# Designing a minibinder against an HPr phosphocarrier protein

The target is an HPr family phosphocarrier protein from Pygmaiobacter massiliensis.

Target sequence: MQQFSCTLADPEGLHARPAGKLVSLACSYASVIELHKAEKTANCRRLFALLSLCVRSGEPITFTAEGEDEEAAIAALRAFVLTLS

Starting binder sequence: SNEEEKEEILEMLEELLEEVEDLDEKKFAKAQEKNAKILRKIVKAVTDEEKLEKLDAELLKEIEKEDKKGEDGSDIKILKALIKLLIKFVKQIN

Computed backbone of the complex, before any changes:
Amino acid sequence: MQQFSCTLADPEGLHARPAGKLVSLACSYASVIELHKAEKTANCRRLFALLSLCVRSGEPITFTAEGEDEEAAIAALRAFVLTLS
Amino acid sequence: SNEEEKEEILEMLEELLEEVEDLDEKKFAKAQEKNAKILRKIVKAVTDEEKLEKLDAELLKEIEKEDKKGEDGSDIKILKALIKLLIKFVKQIN
């Protein structure tokens, strides 16, 4: 299992547009990718789960990836977070 | 009880849609929180996994459609479009 902790710089947090891009990224990897906010968890392949978390700008979050490509998945997630606008 | 939950969810969505019509950027975060609460209620009320997967795919399509337009304020338009899609979805359950 690999993990990556961060905060989102986008002033509107993980709103629908970046959430949709995250779903597409998660679907391209074999690993199970989950987003953790406090005690809540969302599978990143499920858009409504991501939106239900309501991740705000500056909230500490953690991505976890578990699977055969977990290292590549975490690397992609790091790059994804840097590209958010 | 299912019909009562459906009507409650529809009322919440209709009220949120009206709020989004006059939304400024400072209120966008609160509208997103309200939408998230409504989504959680929908997921709890709907037990059919296939319908939830279909909802998820339709929400994603709508986001992609609005994102491609590239207009200023597209994030508010995307939220409005999602709320309208949720209203349509809830009216069709059961």

Every structure and outcome here is a computed prediction, and none has been confirmed by experiment.

## The faces of helices 2 and 3

In round 1, if we introduce F28H, Q32N, L59I and D67E, we see looser predicted binding. On binder helix 2, the shorter N32 loses the hydrogen bond Q32 makes to the backbone of target E12, although H28 forms one to that residue. On helix 3, I59 adds target F48 to its contact with L47, and the longer E67 pairs with target K21 as well as R17. The contacts leave the loss unexplained, and the starting design remains the baseline.

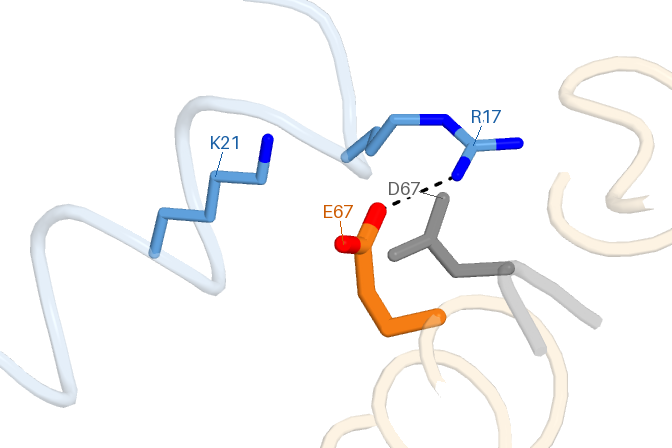
D67E beside target R17 and K21, with the old side chain gray, the new one orange and target residues blue. Here and below, any dashes link polar atoms that lie close in one sampled model; the text goes by what most predictions agree on, which may be fewer bonds.

With V43G and I63T in round 2, the modelled complex seems more tightly bound. Glycine removes the helix 2 side chain that rests on target F48, while T63 on helix 3 keeps target A16 but lets go of L47. Binder L39, I42 and L55 now meet the F48 ring as L52 withdraws. Making room may let the ring settle among these hydrophobic side chains, though neither change is tested alone. Both enter the baseline.

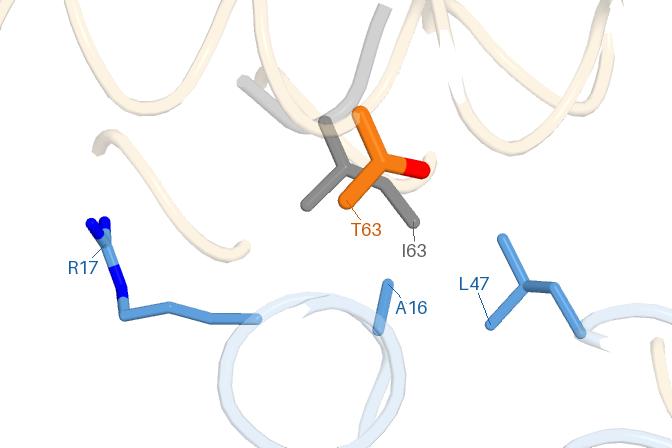
I63T with target A16, R17 and L47.

Following E53Q and L82T in round 3, the complex is predicted to be less stable. Q53 on helix 3 lies against target R46, which E53 only grazes, but it has no charge to attract the arginine. T82 on helix 4 loses the leucine's faint contact with target A16 and L51, and binder Q32 loses its bond to target E12. Lost charge or poorer hydrophobic packing could be responsible.

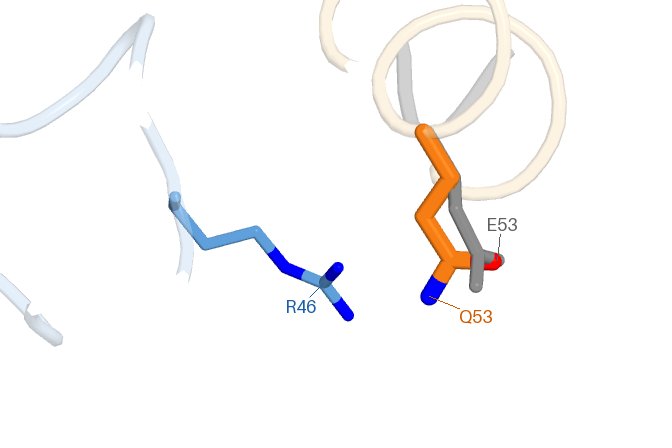
E53Q beside target R46.

Round 4 tests Q32N, L59M, L86N and K88D. The predicted verdict is a gain. N32 retreats from target E12 and H15, and the backbone of binder A29 takes up a hydrogen bond to E12. Flexible M59 rests on target F48, as the leucine does, while positions 86 and 88 on helix 4 make no lasting target contact. Q32N also appears in the losing first round, so its own worth is unclear. All four changes join the baseline.

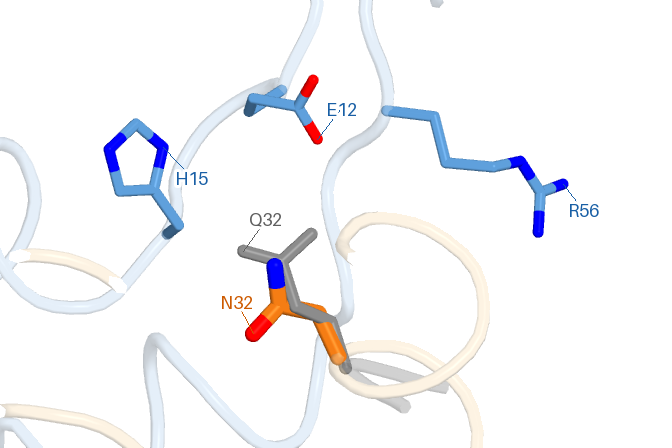
Q32N with target E12, H15 and R56.

In round 5, if we introduce T63W and E64N on helix 3, predicted binding holds about steady. Where threonine touches only target A16, tryptophan hydrogen-bonds to that residue's backbone and spreads across target R17, G20, K21 and L47. N64, however, loses the hydrogen bond to target S24. The effects may cancel, and a broader interface is not necessarily a better one. Neither change is kept.

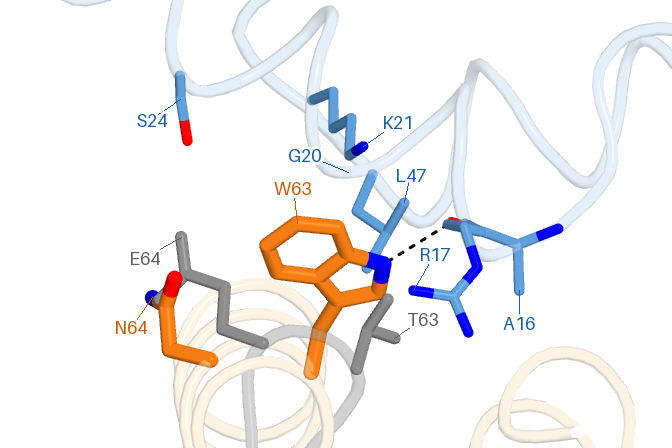
T63W and E64N with target A16, R17, G20, K21, S24 and L47.

With R40Q and L85I in round 6, the modelled complex seems about as tightly bound. Binder R40, on helix 2, lies against target S52 and hydrogen-bonds to its backbone, but brings a positive charge near target K40. Glutamine preserves both contacts without the charge, and position 85 stays off the interface. The repulsion apparently costs little, and the baseline stands.

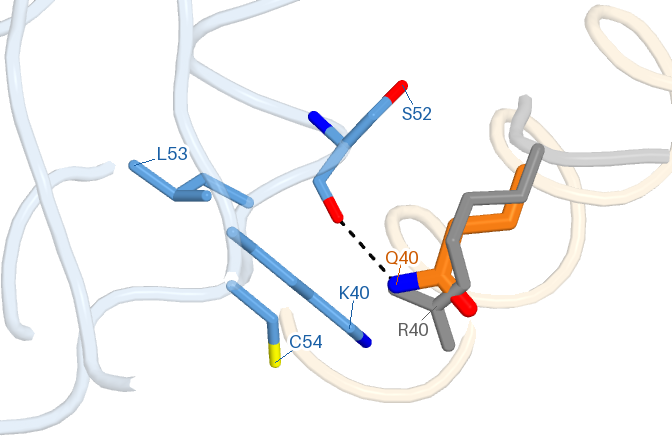
R40Q with target K40, S52, L53 and C54.

## Around target L47 and F48

Following F28N, E33F, D56Y and L60M in round 7, the complex is predicted to be far less stable. The variant cannot be placed reliably, so only the old contacts can guide us. Binder F28 covers target E12 and H15, and E33 forms a salt bridge with target R56. On helix 3, L60 meets target V23 and L47, while D56 hydrogen-bonds to the backbone of target L47 and F48. A tyrosine plausibly cannot fit where that small carboxylate sits, but any of the four could contribute.

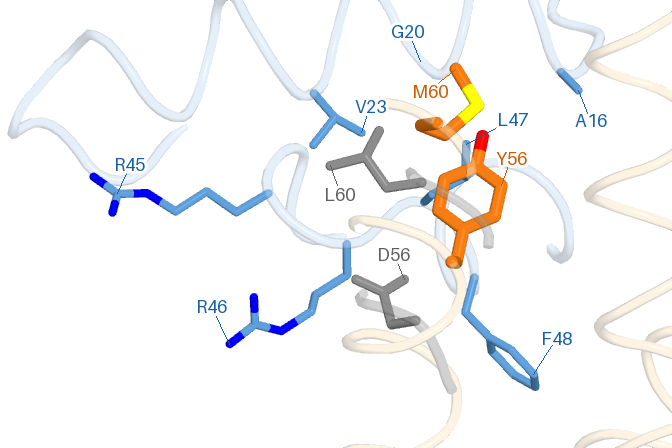
D56Y and L60M laid onto the baseline pose, with target V23, R46, L47 and F48.

Round 8 tests L39F and G43N on helix 2. The predicted verdict is a large loss. F39 keeps the leucine's partners, target F48 and L51, and N43 touches F48 where glycine leaves space. New salt bridges form to target R46 and K21, but binder A29 loses its bond to target E12. Added bulk around F48 may shift the whole helix.

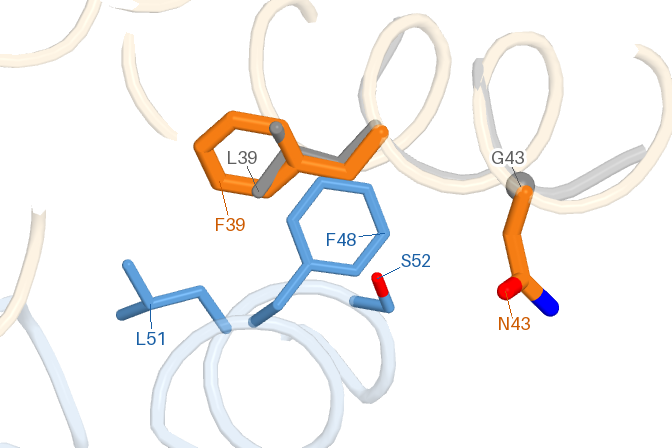
L39F and G43N with target F48, L51 and S52.

In round 9, if we introduce S74Q and L85I on helix 4, we see little difference in predicted binding. The longer Q74 reaches target R17, which serine only brushes, while binder D67 loses its salt bridge to that arginine. I85 again stays clear of the target. One contact seems to be traded for another, and the baseline is retained.

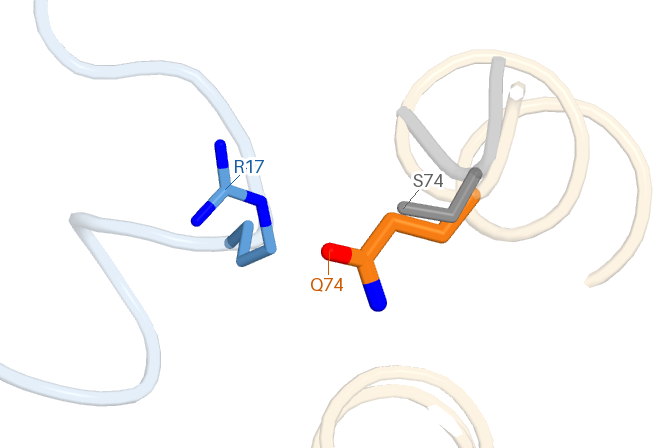
S74Q beside target R17.

With E15D and D56S in round 10, the modelled complex seems about as tightly bound. Binder position 15, on helix 1, has no lasting target contact. S56 gives up some packing against target L47 but preserves both hydrogen bonds to the backbone of L47 and F48. This suggests that a small hydrogen-bonding group matters more here than a negative charge. The baseline does not change.

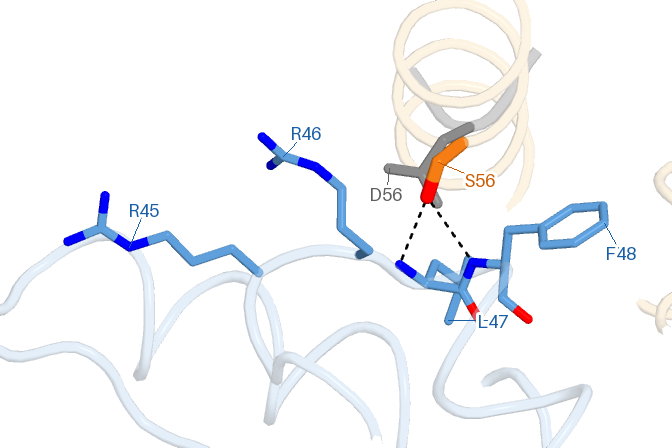
D56S with target R45, R46, L47 and F48.

## Polar contacts around the hydrophobic patch

Following E33K, R40E, E64F and D67E in round 11, the complex is predicted to be less stable. K33 turns the salt bridge with target R56 into an encounter between like charges. E40, though opposite in charge to target K40, hardly reaches it and loses the bond to target S52. F64 exchanges the hydrogen bond to target S24 for contact with G20. E67 again bridges target R17 and K21, which appears too little to offset three lost polar interactions.

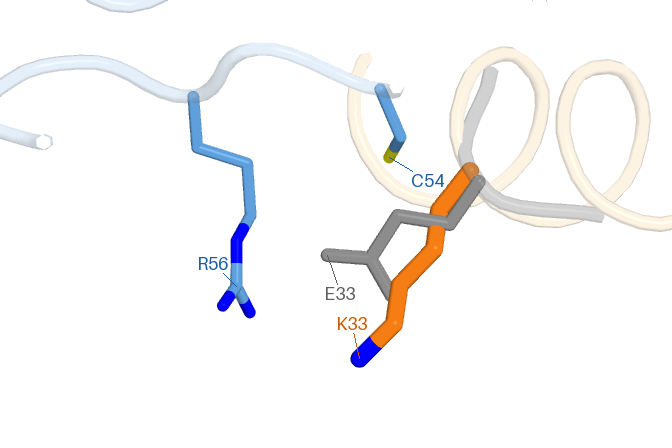
E33K with target C54 and R56.

Round 12 tests R40N, G70D, D75Q and I78W. The predicted verdict is a large loss. N40 keeps the hydrogen bond to target S52 but no longer packs against it, and D70, in a binder loop, makes no lasting contact. On helix 4, W78 lies against target R17 as isoleucine does, while Q75 loses both the salt bridge to R17 and the hydrogen bond to target H15. Neutralizing position 75 is a plausible cause, though it is not isolated.

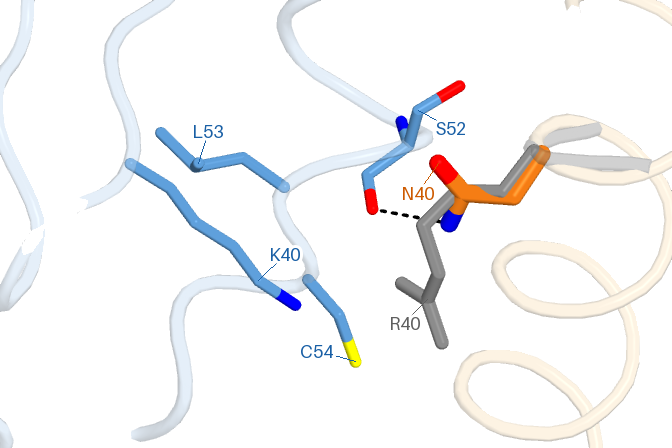
R40N with target K40, S52, L53 and C54.

In round 13, if we introduce A36S, D56I, L60S and D75L, we see much looser predicted binding. No trustworthy arrangement of the complex emerges. In the baseline, small A36 on helix 2 fits against target S52 and C54, and serine adds polarity there. I56 and L75 have no side-chain groups for hydrogen bonding, while S60 removes a hydrophobic partner of target V23 and L47. Several mismatches probably act together.

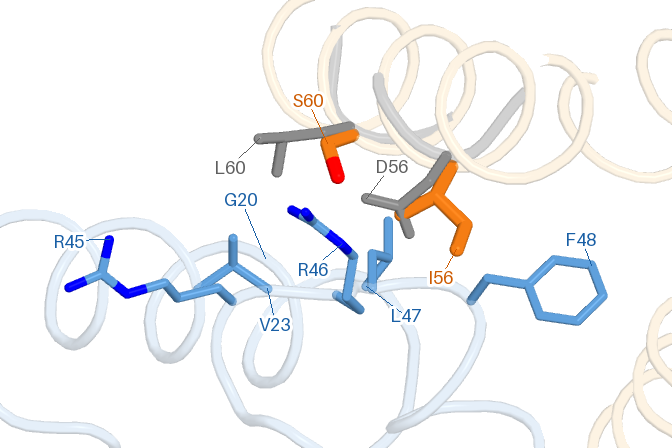
D56I and L60S laid onto the baseline pose, with target V23, R46, L47 and F48.

## Helix 2 and its neighbors

With A29P and L52I in round 14, the modelled complex seems about as tightly bound. Proline, early in helix 2, has no backbone NH to donate, and it replaces the hydrogen bond to target E12 with packing. I52 on helix 3 skims target F48 just as leucine does. The bond to E12 thus appears replaceable, but neither change is carried forward.

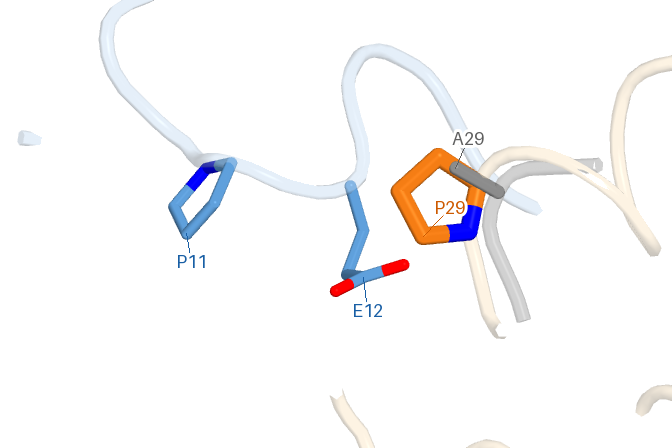
A29P with target P11 and E12.

Following A29M, D56T, L60I and E71L in round 15, the complex is predicted to be far less stable. M29 loses the bond to target E12 and only grazes P11. I60 retains target V23 and L47, and loop residue 71 stays away from the target. T56, unlike serine, loses both backbone hydrogen bonds at target L47 and F48. Its extra methyl group may spoil the close approach, although the accompanying changes could also matter.

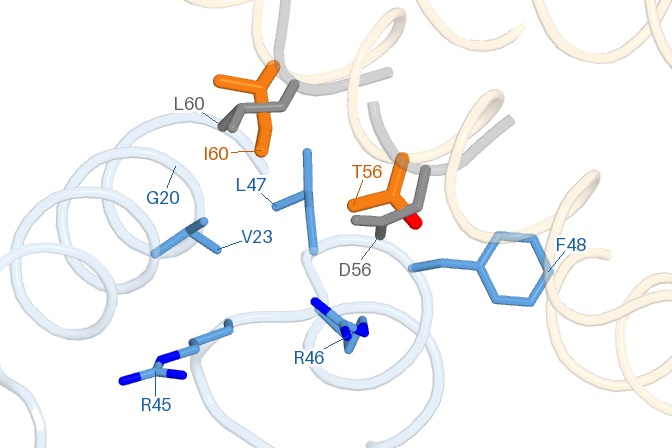
D56T and L60I with target V23, R46, L47 and F48.

Round 16 tests A29K and L39Y. The predicted verdict is a large loss. K29 forms no salt bridge with target E12 and loses the backbone bond to it. Y39 still touches target F48 and L51, but binder T63 slips away from target A16. Both aromatic replacements at 39 accompany large losses, suggesting that leucine fits better, though neither is tested alone.

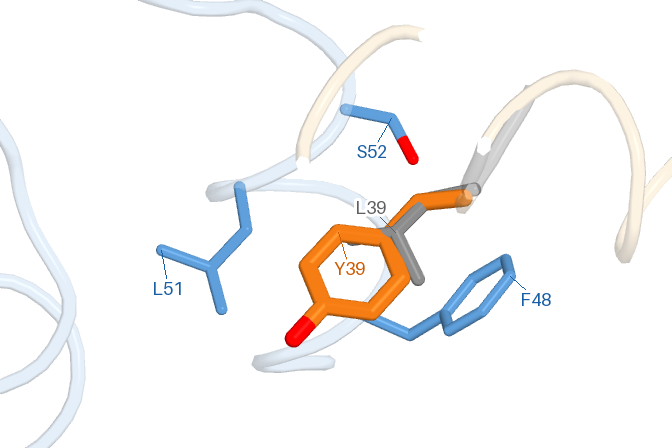
L39Y with target F48, L51 and S52.

In round 17, if we introduce R40Y and L55D, we see looser predicted binding. Y40 loses the hydrogen bond to target S52 and scarcely touches it. On helix 3, D55 replaces a leucine that rests on target F48 with a carboxylate, a poor partner for an aromatic ring, and that contact fades. Binder A29 also loses its bond to target E12. Either change could account for the loss.

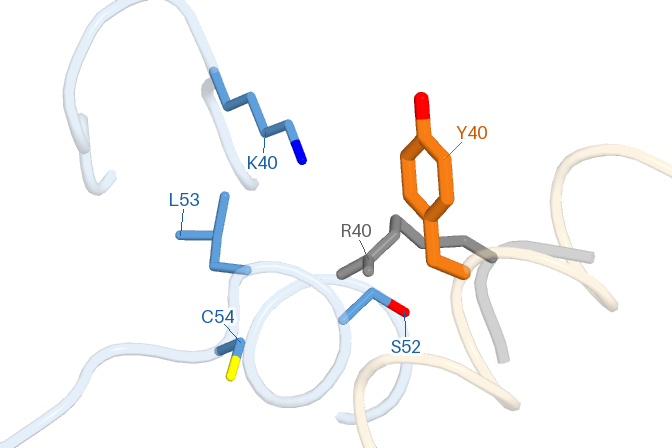
R40Y with target K40, S52, L53 and C54.

With A36K and R40I in round 18, the modelled complex seems far more loosely bound. K36 keeps target C54 but loses S52, and I40 touches S52 without hydrogen-bonding to it. Binder A29 and E33 lose contacts with target E12 and C54, respectively. A long lysine in place of alanine may push helix 2 away from the surface.

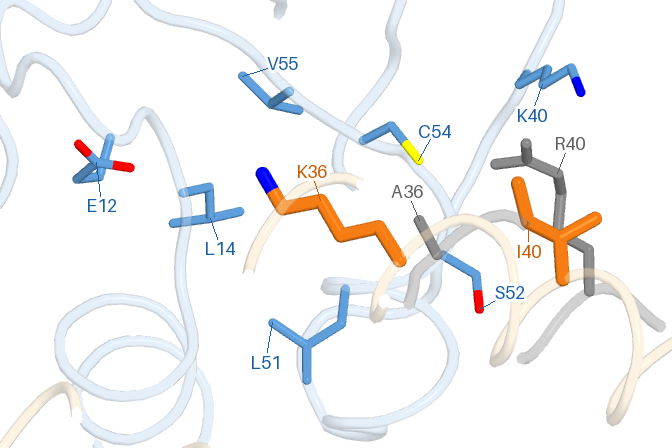
A36K and R40I with target K40, L51, S52 and C54.

Following E33Y, G43I, E71D and D75N in round 19, the complex is predicted to be far less stable. Y33 still lies against target C54 and R56 but cannot form the salt bridge. N75 likewise trades its salt bridge with target R17 for a hydrogen bond, and loses the one to target H15. I43 puts bulk back against target F48, while D71 stays off the interface. Lost charge pairing and crowding are both plausible causes.

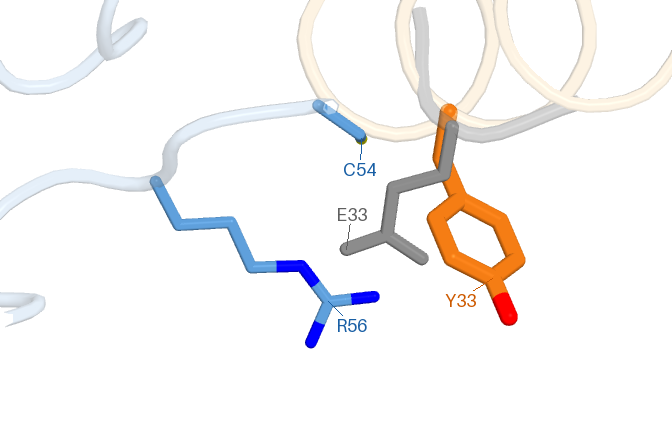
E33Y with target C54 and R56.

## What the target asks of a binder

The best design is the baseline from round 4, which carries Q32N, V43G, L59M, I63T, L86N and K88D. It is predicted to bind far better than the starting design, and its interface is modelled with confidence.

Final binder sequence: SNEEEKEEILEMLEELLEEVEDLDEKKFAKANEKNAKILRKIGKAVTDEEKLEKLDAEMLKETEKEDKKGEDGSDIKILKALIKLNIDFVKQIN

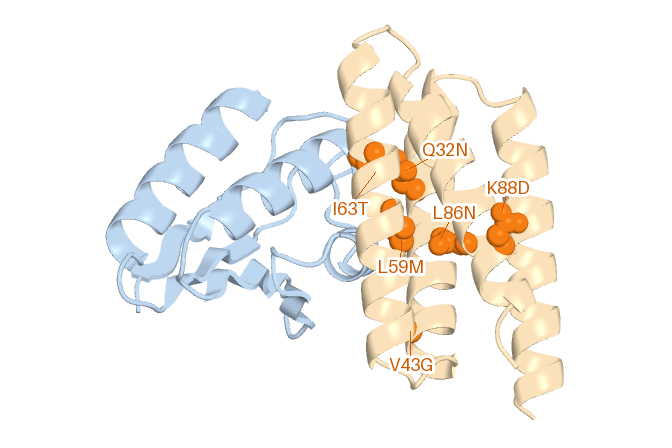
The final complex, with the target pale blue, the binder pale orange and side chains that differ from the start shown as orange spheres.

Because changes come in groups, preferences at single positions are inferences. The predictions favor surrounding target F48 with flexible or aliphatic hydrophobic side chains, here binder L39, I42, L55 and M59, while glycine at 43 leaves room. Binder L60 extends this patch to target V23 and L47. Position 56 suits aspartate or serine, small enough to hydrogen-bond to the backbone of target L47 and F48.

Around that center, the predictions favor alanine at binder 36, and arginine or glutamine at 40 to both touch and hydrogen-bond to target S52. They also favor acidic residues at binder 33, facing target R56, and at 75, facing target H15 and R17. Binder positions 29, 63 and 74 appear to allow some variation.

The changes to avoid, on these predictions, are added bulk at binder 36, 39 and 43, a charge at 55, branched or aromatic side chains at 56, and removal of the negative charge at 33 or 75.